The target is an ApaG domain-containing protein from Alphaproteobacteria, possibly one domain of a longer chain: MYCNDDFATERDNGIVISVYNELLNEKAVGDEFCWGYYLRIENNSPDKISLLGRKISITDVKGRQVSVASEGFGGELPELEPGEVFEFEDYATSKASAVLCGSCKIANDRHEIKDIRLPVLSLIANDNGRVLN

The binder is a nanobody, and this starting design was the first parent sequence: DVQLVESGGGVVQPGGSLRLSCVASGYTSGLPGHGWYRQAPGKEREKVAHILRDGTTFYADSAKGRFTISRDESKNTVYLQMNSLRPEDTAAYYCRAISLSEPVVYWGQGTLVTVSS

Predicted starting complex, target first:
Amino acid sequence: MYCNDDFATERDNGIVISVYNELLNEKAVGDEFCWGYYLRIENNSPDKISLLGRKISITDVKGRQVSVASEGFGGELPELEPGEVFEFEDYATSKASAVLCGSCKIANDRHEIKDIRLPVLSLIANDNGRVLN
Amino acid sequence: DVQLVESGGGVVQPGGSLRLSCVASGYTSGLPGHGWYRQAPGKEREKVAHILRDGTTFYADSAKGRFTISRDESKNTVYLQMNSLRPEDTAAYYCRAISLSEPVVYWGQGTLVTVSS
């Protein structure tokens, strides 16, 4: 059985960003859950773009927030011609169920810089708080 | 069309070892979300191990110290080395990966592991 709520897509003027998230460990380790998140960025614009970096914000159910800005993607600054795709995997931690938000910073051939919103991801520990009667 | 095919299951005595393989076809780059799950009779499917493209690994508590996930990118294959097997490890073991382009979660058909004396 699939859970389609784990996939999300945002589109911005021919830039398509798809994400998937999942819990990577079964139990909190040191009061932290570890979440995988997987990005696919597709350039369906007529312009070549450069992927300059991303900013990720995680806000848990108690309102605790951590934000991280990263240059590039895994040590790379990918360049995407029209029709090209870039995929990236990373992980994030939180002390409880949370929401992941963020943006990807891109530049086009005319050196115009733009932030593309990432899809919002729900990081839900489905076994937390469930009480079997 | 992406297809995941597991192999390496069988019957083994407690304390024994098995190595499971999952070969991916129909996909030209490393698959994201690649990992192993298992389902024992009457239980829900549970994650056993996960490997990221950069080689970082994650394990369920029940598997830590006994199971090792690894990948051979040249063969599009992910392995699960299972050591010190116990009767409670008896389950169907499933390989799993995702495709963000469709999007979809792919499951293999499963390989049965039976641990009994």

Residues are numbered sequentially along each chain as shown. Both the structures and the outcomes on this page are computed: interfaces were generated by a model and then scored for predicted binding, and nothing was measured.

The starting design sat on a patch of target strands and loops that mixed greasy and acidic residues. Binder CDR3 covered target Phe7, Tyr20, Tyr38, Leu39 and Arg40, with Leu100 touching all five. In CDR2, Phe58 lay against target Leu24, Cys34 and Tyr91, while Arg53 formed salt bridges with target Glu87 and Glu89. The backbone of CDR1 Gly33 hydrogen-bonded to Glu89, and framework Lys47 paired with target Glu22.

## Leu100→Ile

What was modelled here was Leu100→Ile in binder CDR3, and it appeared to impair binding to the target. Leu100 had been the broadest greasy contact, spanning target Phe7, Tyr20, Tyr38, Leu39 and Arg40. The model gave no reliable placement for Ile100. Since the two side chains match in size and polarity, the likely difference is shape: isoleucine branches closer to the backbone. The parent sequence kept Leu100.

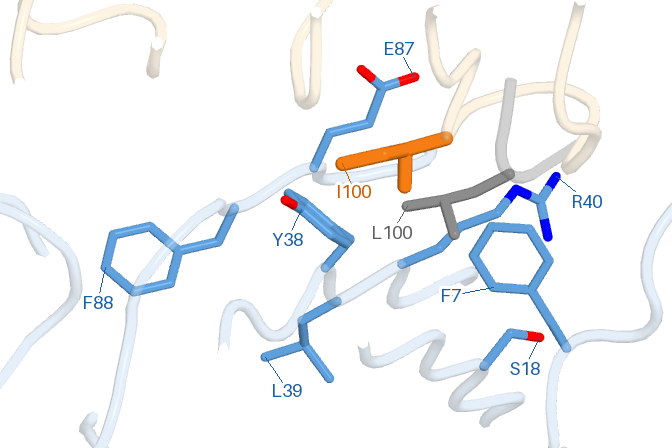
Close-up of Leu100→Ile, with the old side chain in gray, the new one in orange and target residues including Phe7, Tyr38, Leu39 and Arg40 in blue. Dashes in these pictures mark polar contacts in a single prediction; the text goes by what most predictions agree on, which may be fewer bonds.

## Gly33→Leu/Arg53→Asp/Ser101→Gln

For the binder carrying Gly33→Leu/Arg53→Asp/Ser101→Gln, the predicted association with the target was strongly disfavored relative to the parent sequence. Gly33 had offered a backbone hydrogen bond to target Glu89, Arg53 had paired with Glu87 and Glu89, and Ser101 had rested on target Arg40. The new contacts could not be read with confidence. Asp53 probably hurt by placing a negative charge beside two glutamates, though the three changes were not separated. None was carried forward.

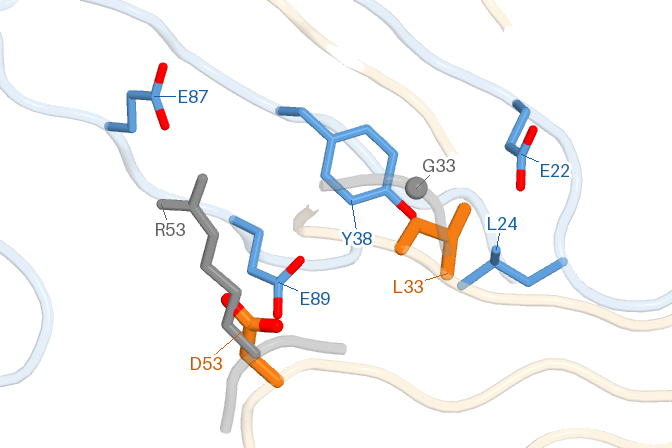
Close-up of Arg53→Asp and Gly33→Leu near target Glu87, Glu89, Tyr38 and Leu24.

## Ile98→Val

Predicted affinity for the Ile98→Val variant stayed about the same. In CDR3, Ile98 had touched target Tyr20 and Tyr38, and Val98 touched both as well. Nearby contacts shifted: the backbone of Leu100 gained a hydrogen bond to target Arg40, while Ser101 let go of that residue. Valine is slightly smaller but equally greasy, which may be why little changed. With no advantage shown, the parent sequence kept Ile98.

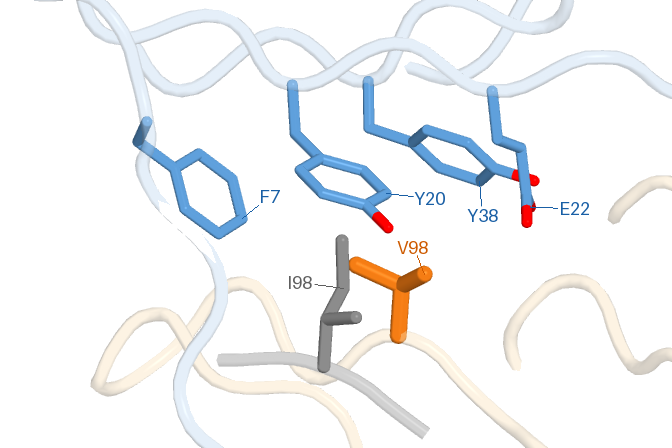
Close-up of Ile98→Val beside target Tyr20 and Tyr38, with Phe7 and Glu22 also drawn.

## Leu52→Phe/Ile98→Tyr/Val105→Met

After Leu52→Phe/Ile98→Tyr/Val105→Met, the binder was predicted to hold on to the target far more loosely than the parent sequence did. Leu52 in CDR2 had made only marginal contact with target Leu24, Tyr38, Glu89 and Tyr91. In CDR3, Ile98 had met Tyr20 and Tyr38, and Val105 had met Phe7 and Tyr20. No trustworthy contacts emerged for the replacements. All three were bulkier, so crowding is a plausible cause, but the culprit is unknown. The parent sequence was unchanged.

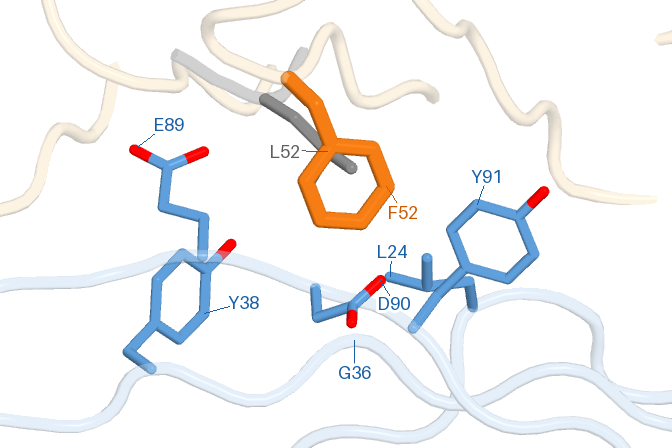
Close-up of Leu52→Phe near target Leu24, Tyr38, Glu89, Asp90 and Tyr91.

## Tyr27→Asp/Ser101→Asp/Val105→Met

For the Tyr27→Asp/Ser101→Asp/Val105→Met variant, the result was a loss in predicted affinity. Tyr27 in CDR1 had been at the fringe, just reaching target Glu87. Ser101 had rested on target Arg40, and Val105 on Phe7 and Tyr20. The model left the new side chains' positions uncertain. Asp27 may have been unwelcome because it brought a negative charge towards Glu87, but the loss belongs to the set as a whole. The parent sequence stayed as it was.

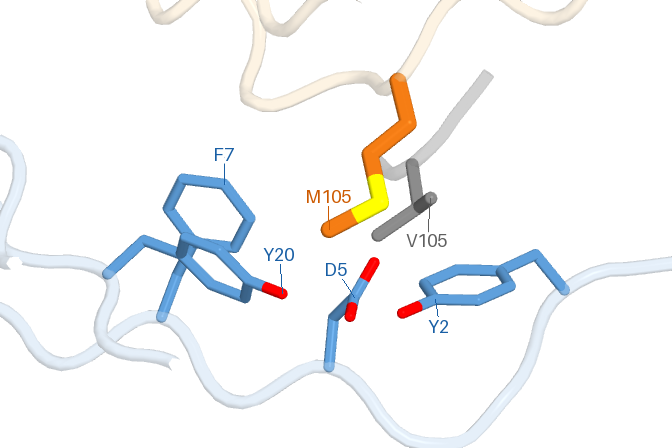
Close-up of Val105→Met near target Tyr2, Asp5, Phe7 and Tyr20.

## Phe58→Tyr

What was modelled in this case was Phe58→Tyr in CDR2, and it appeared to impair binding to the target severely. Phe58 had lain against target Leu24, Cys34 and Tyr91. Tyrosine keeps the aromatic ring and adds a polar hydroxyl, and that extra group was probably poorly tolerated in this largely greasy spot. The contacts of Tyr58 itself were not resolved with confidence. Phe58 stayed in the parent sequence.

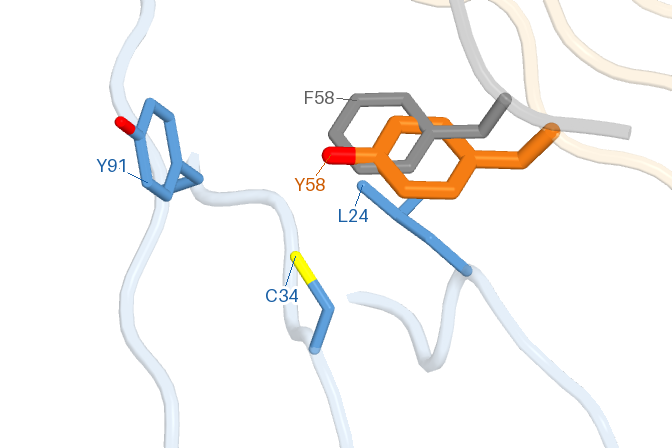
Close-up of Phe58→Tyr against target Leu24, Cys34 and Tyr91.

## Gly33→Tyr/Leu100→Thr/Val105→Met

For the binder carrying Gly33→Tyr/Leu100→Thr/Val105→Met, the predicted association with the target was far less favorable than for the parent sequence. The changes touched the Gly33 backbone hydrogen bond to target Glu89, the wide greasy contact of Leu100, and the contact of Val105 with Phe7 and Tyr20. What replaced them could not be modelled dependably. Thr100 is smaller and more polar than leucine, which probably weakened the CDR3 contact, although the other two changes may have contributed. None was kept.

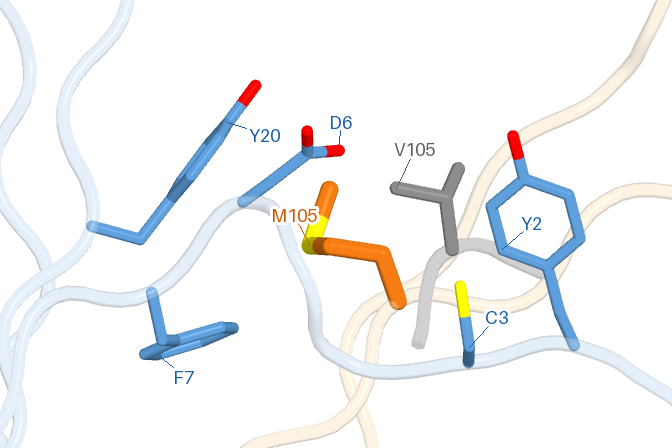
Close-up of Val105→Met near target Tyr2, Cys3, Asp6, Phe7 and Tyr20.

## Ile98→Val/Leu100→Pro/Pro103→Leu

Predicted affinity for the Ile98→Val/Leu100→Pro/Pro103→Leu variant went up. Val98 kept target Tyr20 and Tyr38 and added Phe7. Pro100 gave up most of leucine's greasy contacts, but its backbone hydrogen-bonded to Arg40 and it touched Glu87. Leu103 held Phe7, as Pro103 had, and also reached Arg40. Ile98→Val had been neutral alone, so the gain probably came from the other two changes or from the combination. All three were carried into the new parent sequence.

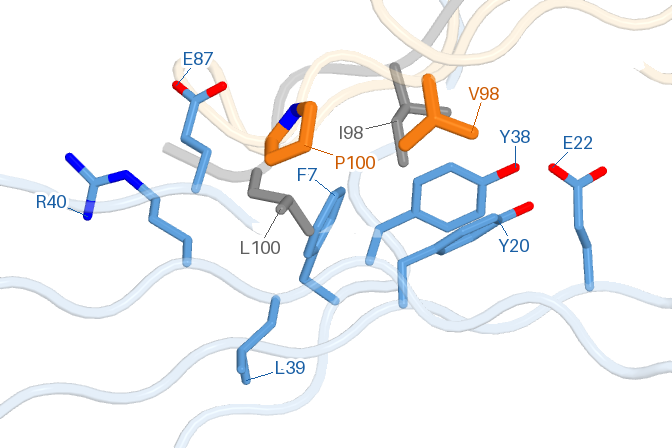
Close-up of Leu100→Pro and Ile98→Val near target Phe7, Tyr20, Tyr38, Arg40 and Glu87.

## Val105→Leu

After Val105→Leu, the binder was predicted to hold on to the target more tightly than the parent sequence did. Val105 had touched target Cys3 and Tyr20 and shared a backbone-to-backbone hydrogen bond with Cys3. Leu105 kept only Tyr20, while neighboring Leu103 gained Ser18. Other contacts disappeared, including the salt bridge between binder Arg96 and target Glu22. The contact changes therefore do not explain the improvement. Leu105 joined the parent sequence.

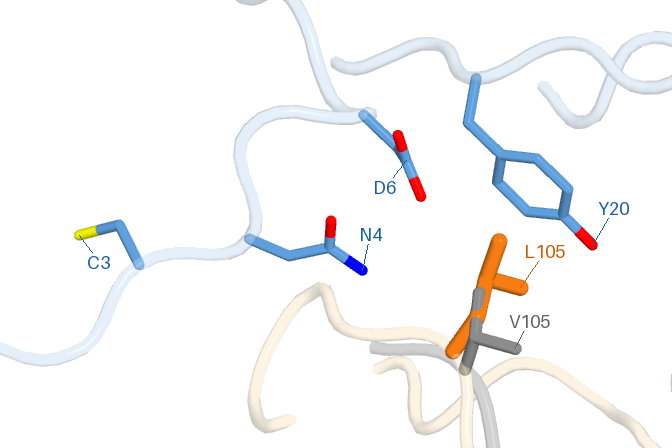
Close-up of Val105→Leu near target Cys3, Asn4, Asp6 and Tyr20.

## Gly33→Ser/Phe58→His/Tyr59→Asn

For the Gly33→Ser/Phe58→His/Tyr59→Asn variant, the result was a large loss in predicted affinity. Gly33 had supplied its backbone hydrogen bond to target Glu89, Phe58 had covered Leu24, Cys34 and Tyr91, and Tyr59 had only grazed Asn25 and Glu26. The model did not settle where the new side chains went. His58 is more polar than phenylalanine, a likely handicap against that greasy surface, but the changes were tested only together. The parent sequence was retained.

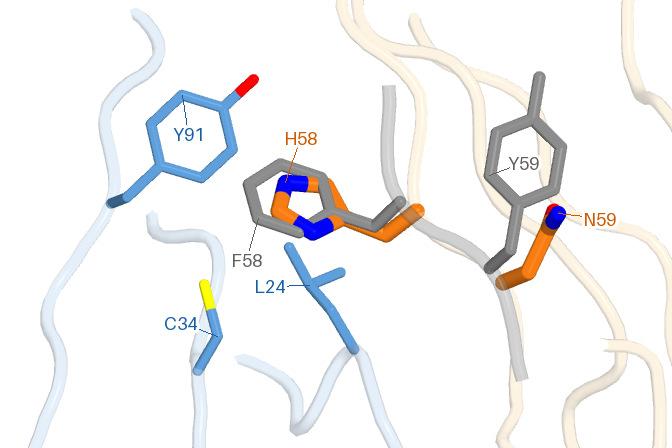
Close-up of Phe58→His and Tyr59→Asn near target Leu24, Cys34 and Tyr91.

## Phe58→Val/Val98→Met/Val104→Trp

What was modelled here was Phe58→Val/Val98→Met/Val104→Trp, and it appeared to impair binding to the target severely. Phe58 had occupied its usual place over target Leu24, Cys34 and Tyr91, Val98 had met Phe7 and Tyr38, and Val104 had touched Asn4. The replacements had no well-defined contacts. Val58 is greasy but smaller and not aromatic, so it probably covered less of the target. The shares of Met98 and Trp104 remain unknown, and nothing was carried forward.

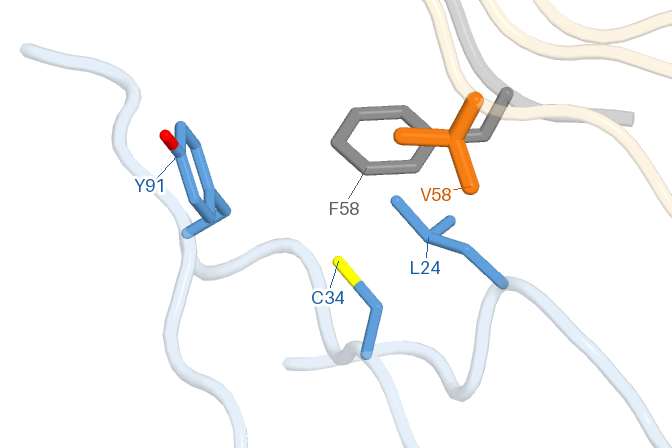
Close-up of Phe58→Val near target Leu24, Cys34 and Tyr91.

## Leu52→Met/Pro100→Leu/Val104→Lys

For the binder carrying Leu52→Met/Pro100→Leu/Val104→Lys, the predicted association with the target was favored over the parent sequence. Met52 kept target Leu24 and Tyr91 and added Glu89 and Asp90. Leu100, restored to its original identity, regained Phe7, Tyr38 and Leu39 while its backbone hydrogen-bonded to Arg40. Lys104 merely skimmed Phe7. Elsewhere, binder Lys64 formed a salt bridge with target Asp31. The broader greasy contact probably helped, but credit is shared. All three changes entered the parent sequence.

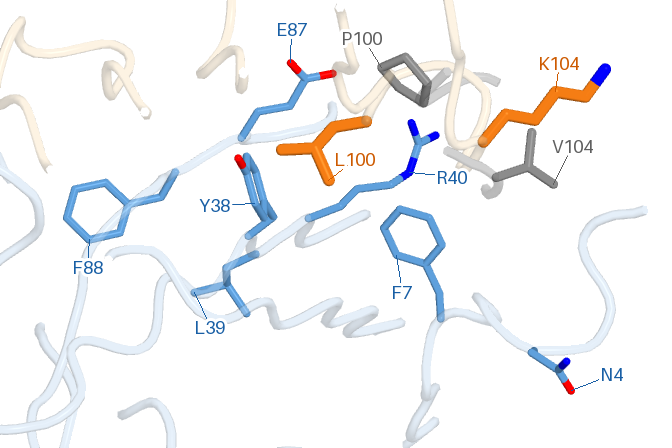
Close-up of Pro100→Leu and Val104→Lys near target Asn4, Phe7, Tyr38, Leu39, Arg40 and Glu87.

## Arg53→Lys/Val98→Leu/Lys104→Arg

Predicted affinity for the Arg53→Lys/Val98→Leu/Lys104→Arg variant went down sharply. Yet all three positions kept their listed contacts: Lys53 with target Glu89, Leu98 with Phe7, Tyr20 and Tyr38, and Arg104 lightly with Phe7. The losses were elsewhere, in the Gly33 backbone hydrogen bond to Glu89 and the Lys47 hydrogen bond to the backbone of target Leu23. Whether those account for so large a drop is unclear. The parent sequence did not change.

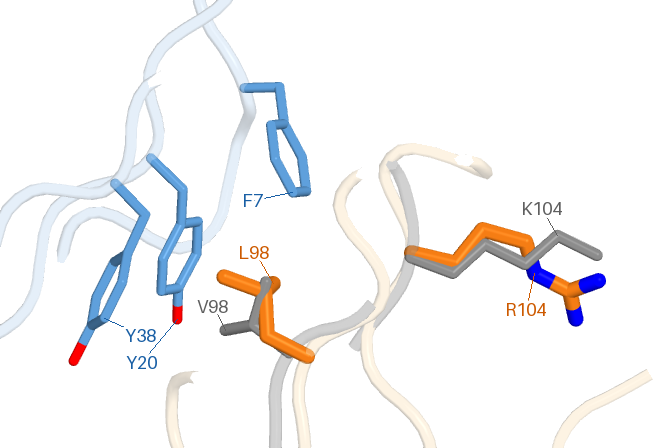
Close-up of Val98→Leu and Lys104→Arg near target Phe7, Tyr20 and Tyr38.

## Phe58→Tyr/Leu100→Ile/Leu103→Phe

After Phe58→Tyr/Leu100→Ile/Leu103→Phe, the binder was predicted to hold on to the target far more loosely than the parent sequence did. Phe58 and Leu100 had covered two separate greasy areas, and Leu103 had touched target Phe7, Ser18 and Arg40. No firm contacts were available for the new residues. Tyr58 and Ile100 had each been unfavorable alone in the starting design, which probably explains much of the drop; the effect of Phe103 cannot be singled out. All three positions stayed as they were.

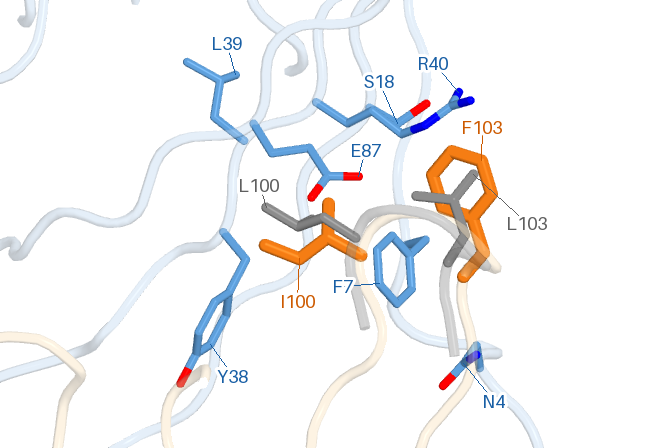
Close-up of Leu100→Ile and Leu103→Phe near target Phe7, Ser18, Tyr38, Leu39 and Arg40.

## Gly33→His/His50→Asn/Met52→His

For the Gly33→His/His50→Asn/Met52→His variant, the result was a large loss in predicted affinity. Gly33 had given its backbone hydrogen bond to target Glu89, His50 had met Leu24 and hydrogen-bonded to Tyr38, and Met52 had spanned Leu24, Glu89, Asp90 and Tyr91. The new arrangement was too uncertain to interpret. Replacing Met52 with the more polar histidine may have weakened the greasy part of the contact, but the three effects cannot be untangled. The parent sequence held.

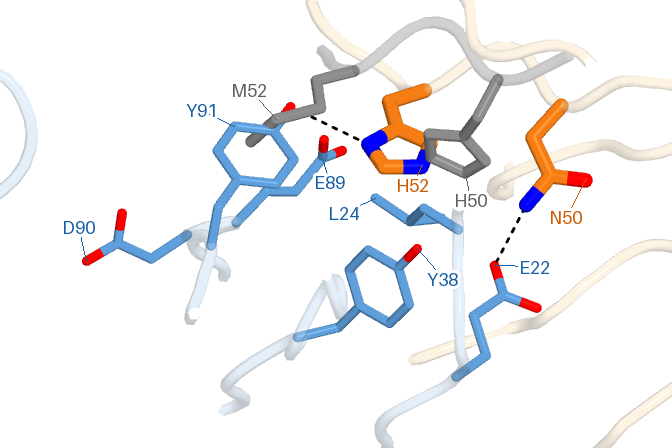
Close-up of Met52→His and His50→Asn near target Leu24, Tyr38, Glu89, Asp90 and Tyr91.

## Arg53→Lys

What was modelled in this case was Arg53→Lys alone, and it appeared to leave binding to the target essentially unaffected. Lys53 kept both the backbone hydrogen bond to target Glu89 and the side-chain contact with it, although the Lys64 salt bridge with Asp31 was lost elsewhere. Both residues are positively charged, which probably explains the tolerance. It also suggests that the earlier drop with Lys53, Leu98 and Arg104 came mainly from the latter two or from the combination. Arg53 was retained.

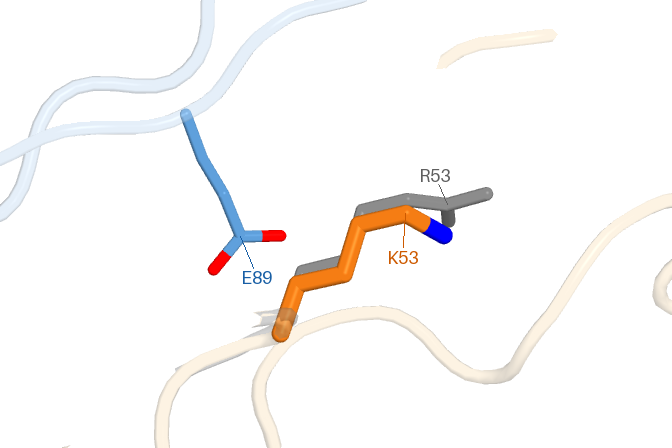
Close-up of Arg53→Lys beside target Glu89.

## The final design

The last parent sequence was the best overall, with a predicted affinity far better than that of the starting design. It differed by Leu52→Met, Ile98→Val, Pro103→Leu, Val104→Lys and Val105→Leu: DVQLVESGGGVVQPGGSLRLSCVASGYTSGLPGHGWYRQAPGKEREKVAHIMRDGTTFYADSAKGRFTISRDESKNTVYLQMNSLRPEDTAAYYCRAVSLSELKLYWGQGTLVTVSS

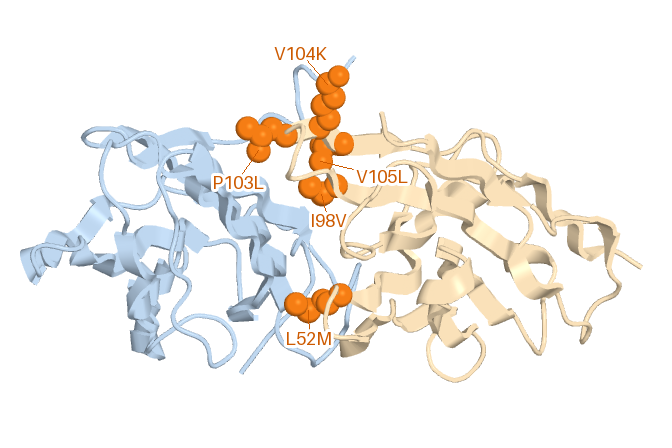
The whole final complex, with the target in pale blue, the binder in pale orange and the side chains that differ from the start as orange spheres.

## What this target wants from a binder

The predictions favor a greasy CDR3 surface over target Phe7, Tyr20, Tyr38 and Leu39. Leucine suited position 100: isoleucine was worse alone, and threonine appeared only in a losing combination. Proline was tolerated there within an improved set, so leucine is not strictly required. Valine and isoleucine were interchangeable at position 98 in the starting design, while the larger tyrosine, methionine and leucine all appeared in losing sets. Leucine was favored at 105 on its own evidence, and at 103 as part of a group.

In CDR2, phenylalanine at 58 was the clearest requirement. Tyrosine was much worse alone, and histidine and valine fared badly in combinations. Methionine at 52 looked useful, though it was never isolated. Position 53 favored a positive charge near target Glu87 and Glu89, with arginine and lysine about equal; aspartate there belonged to a strongly losing set.

Glycine at 33 is the cautious choice, because every set that replaced it did much worse, though none tested it alone. The predictions advise against adding negative charge near the target's glutamates, placing polar groups against Leu24, Cys34 and Tyr91, and assuming that a bulkier side chain will improve the fit.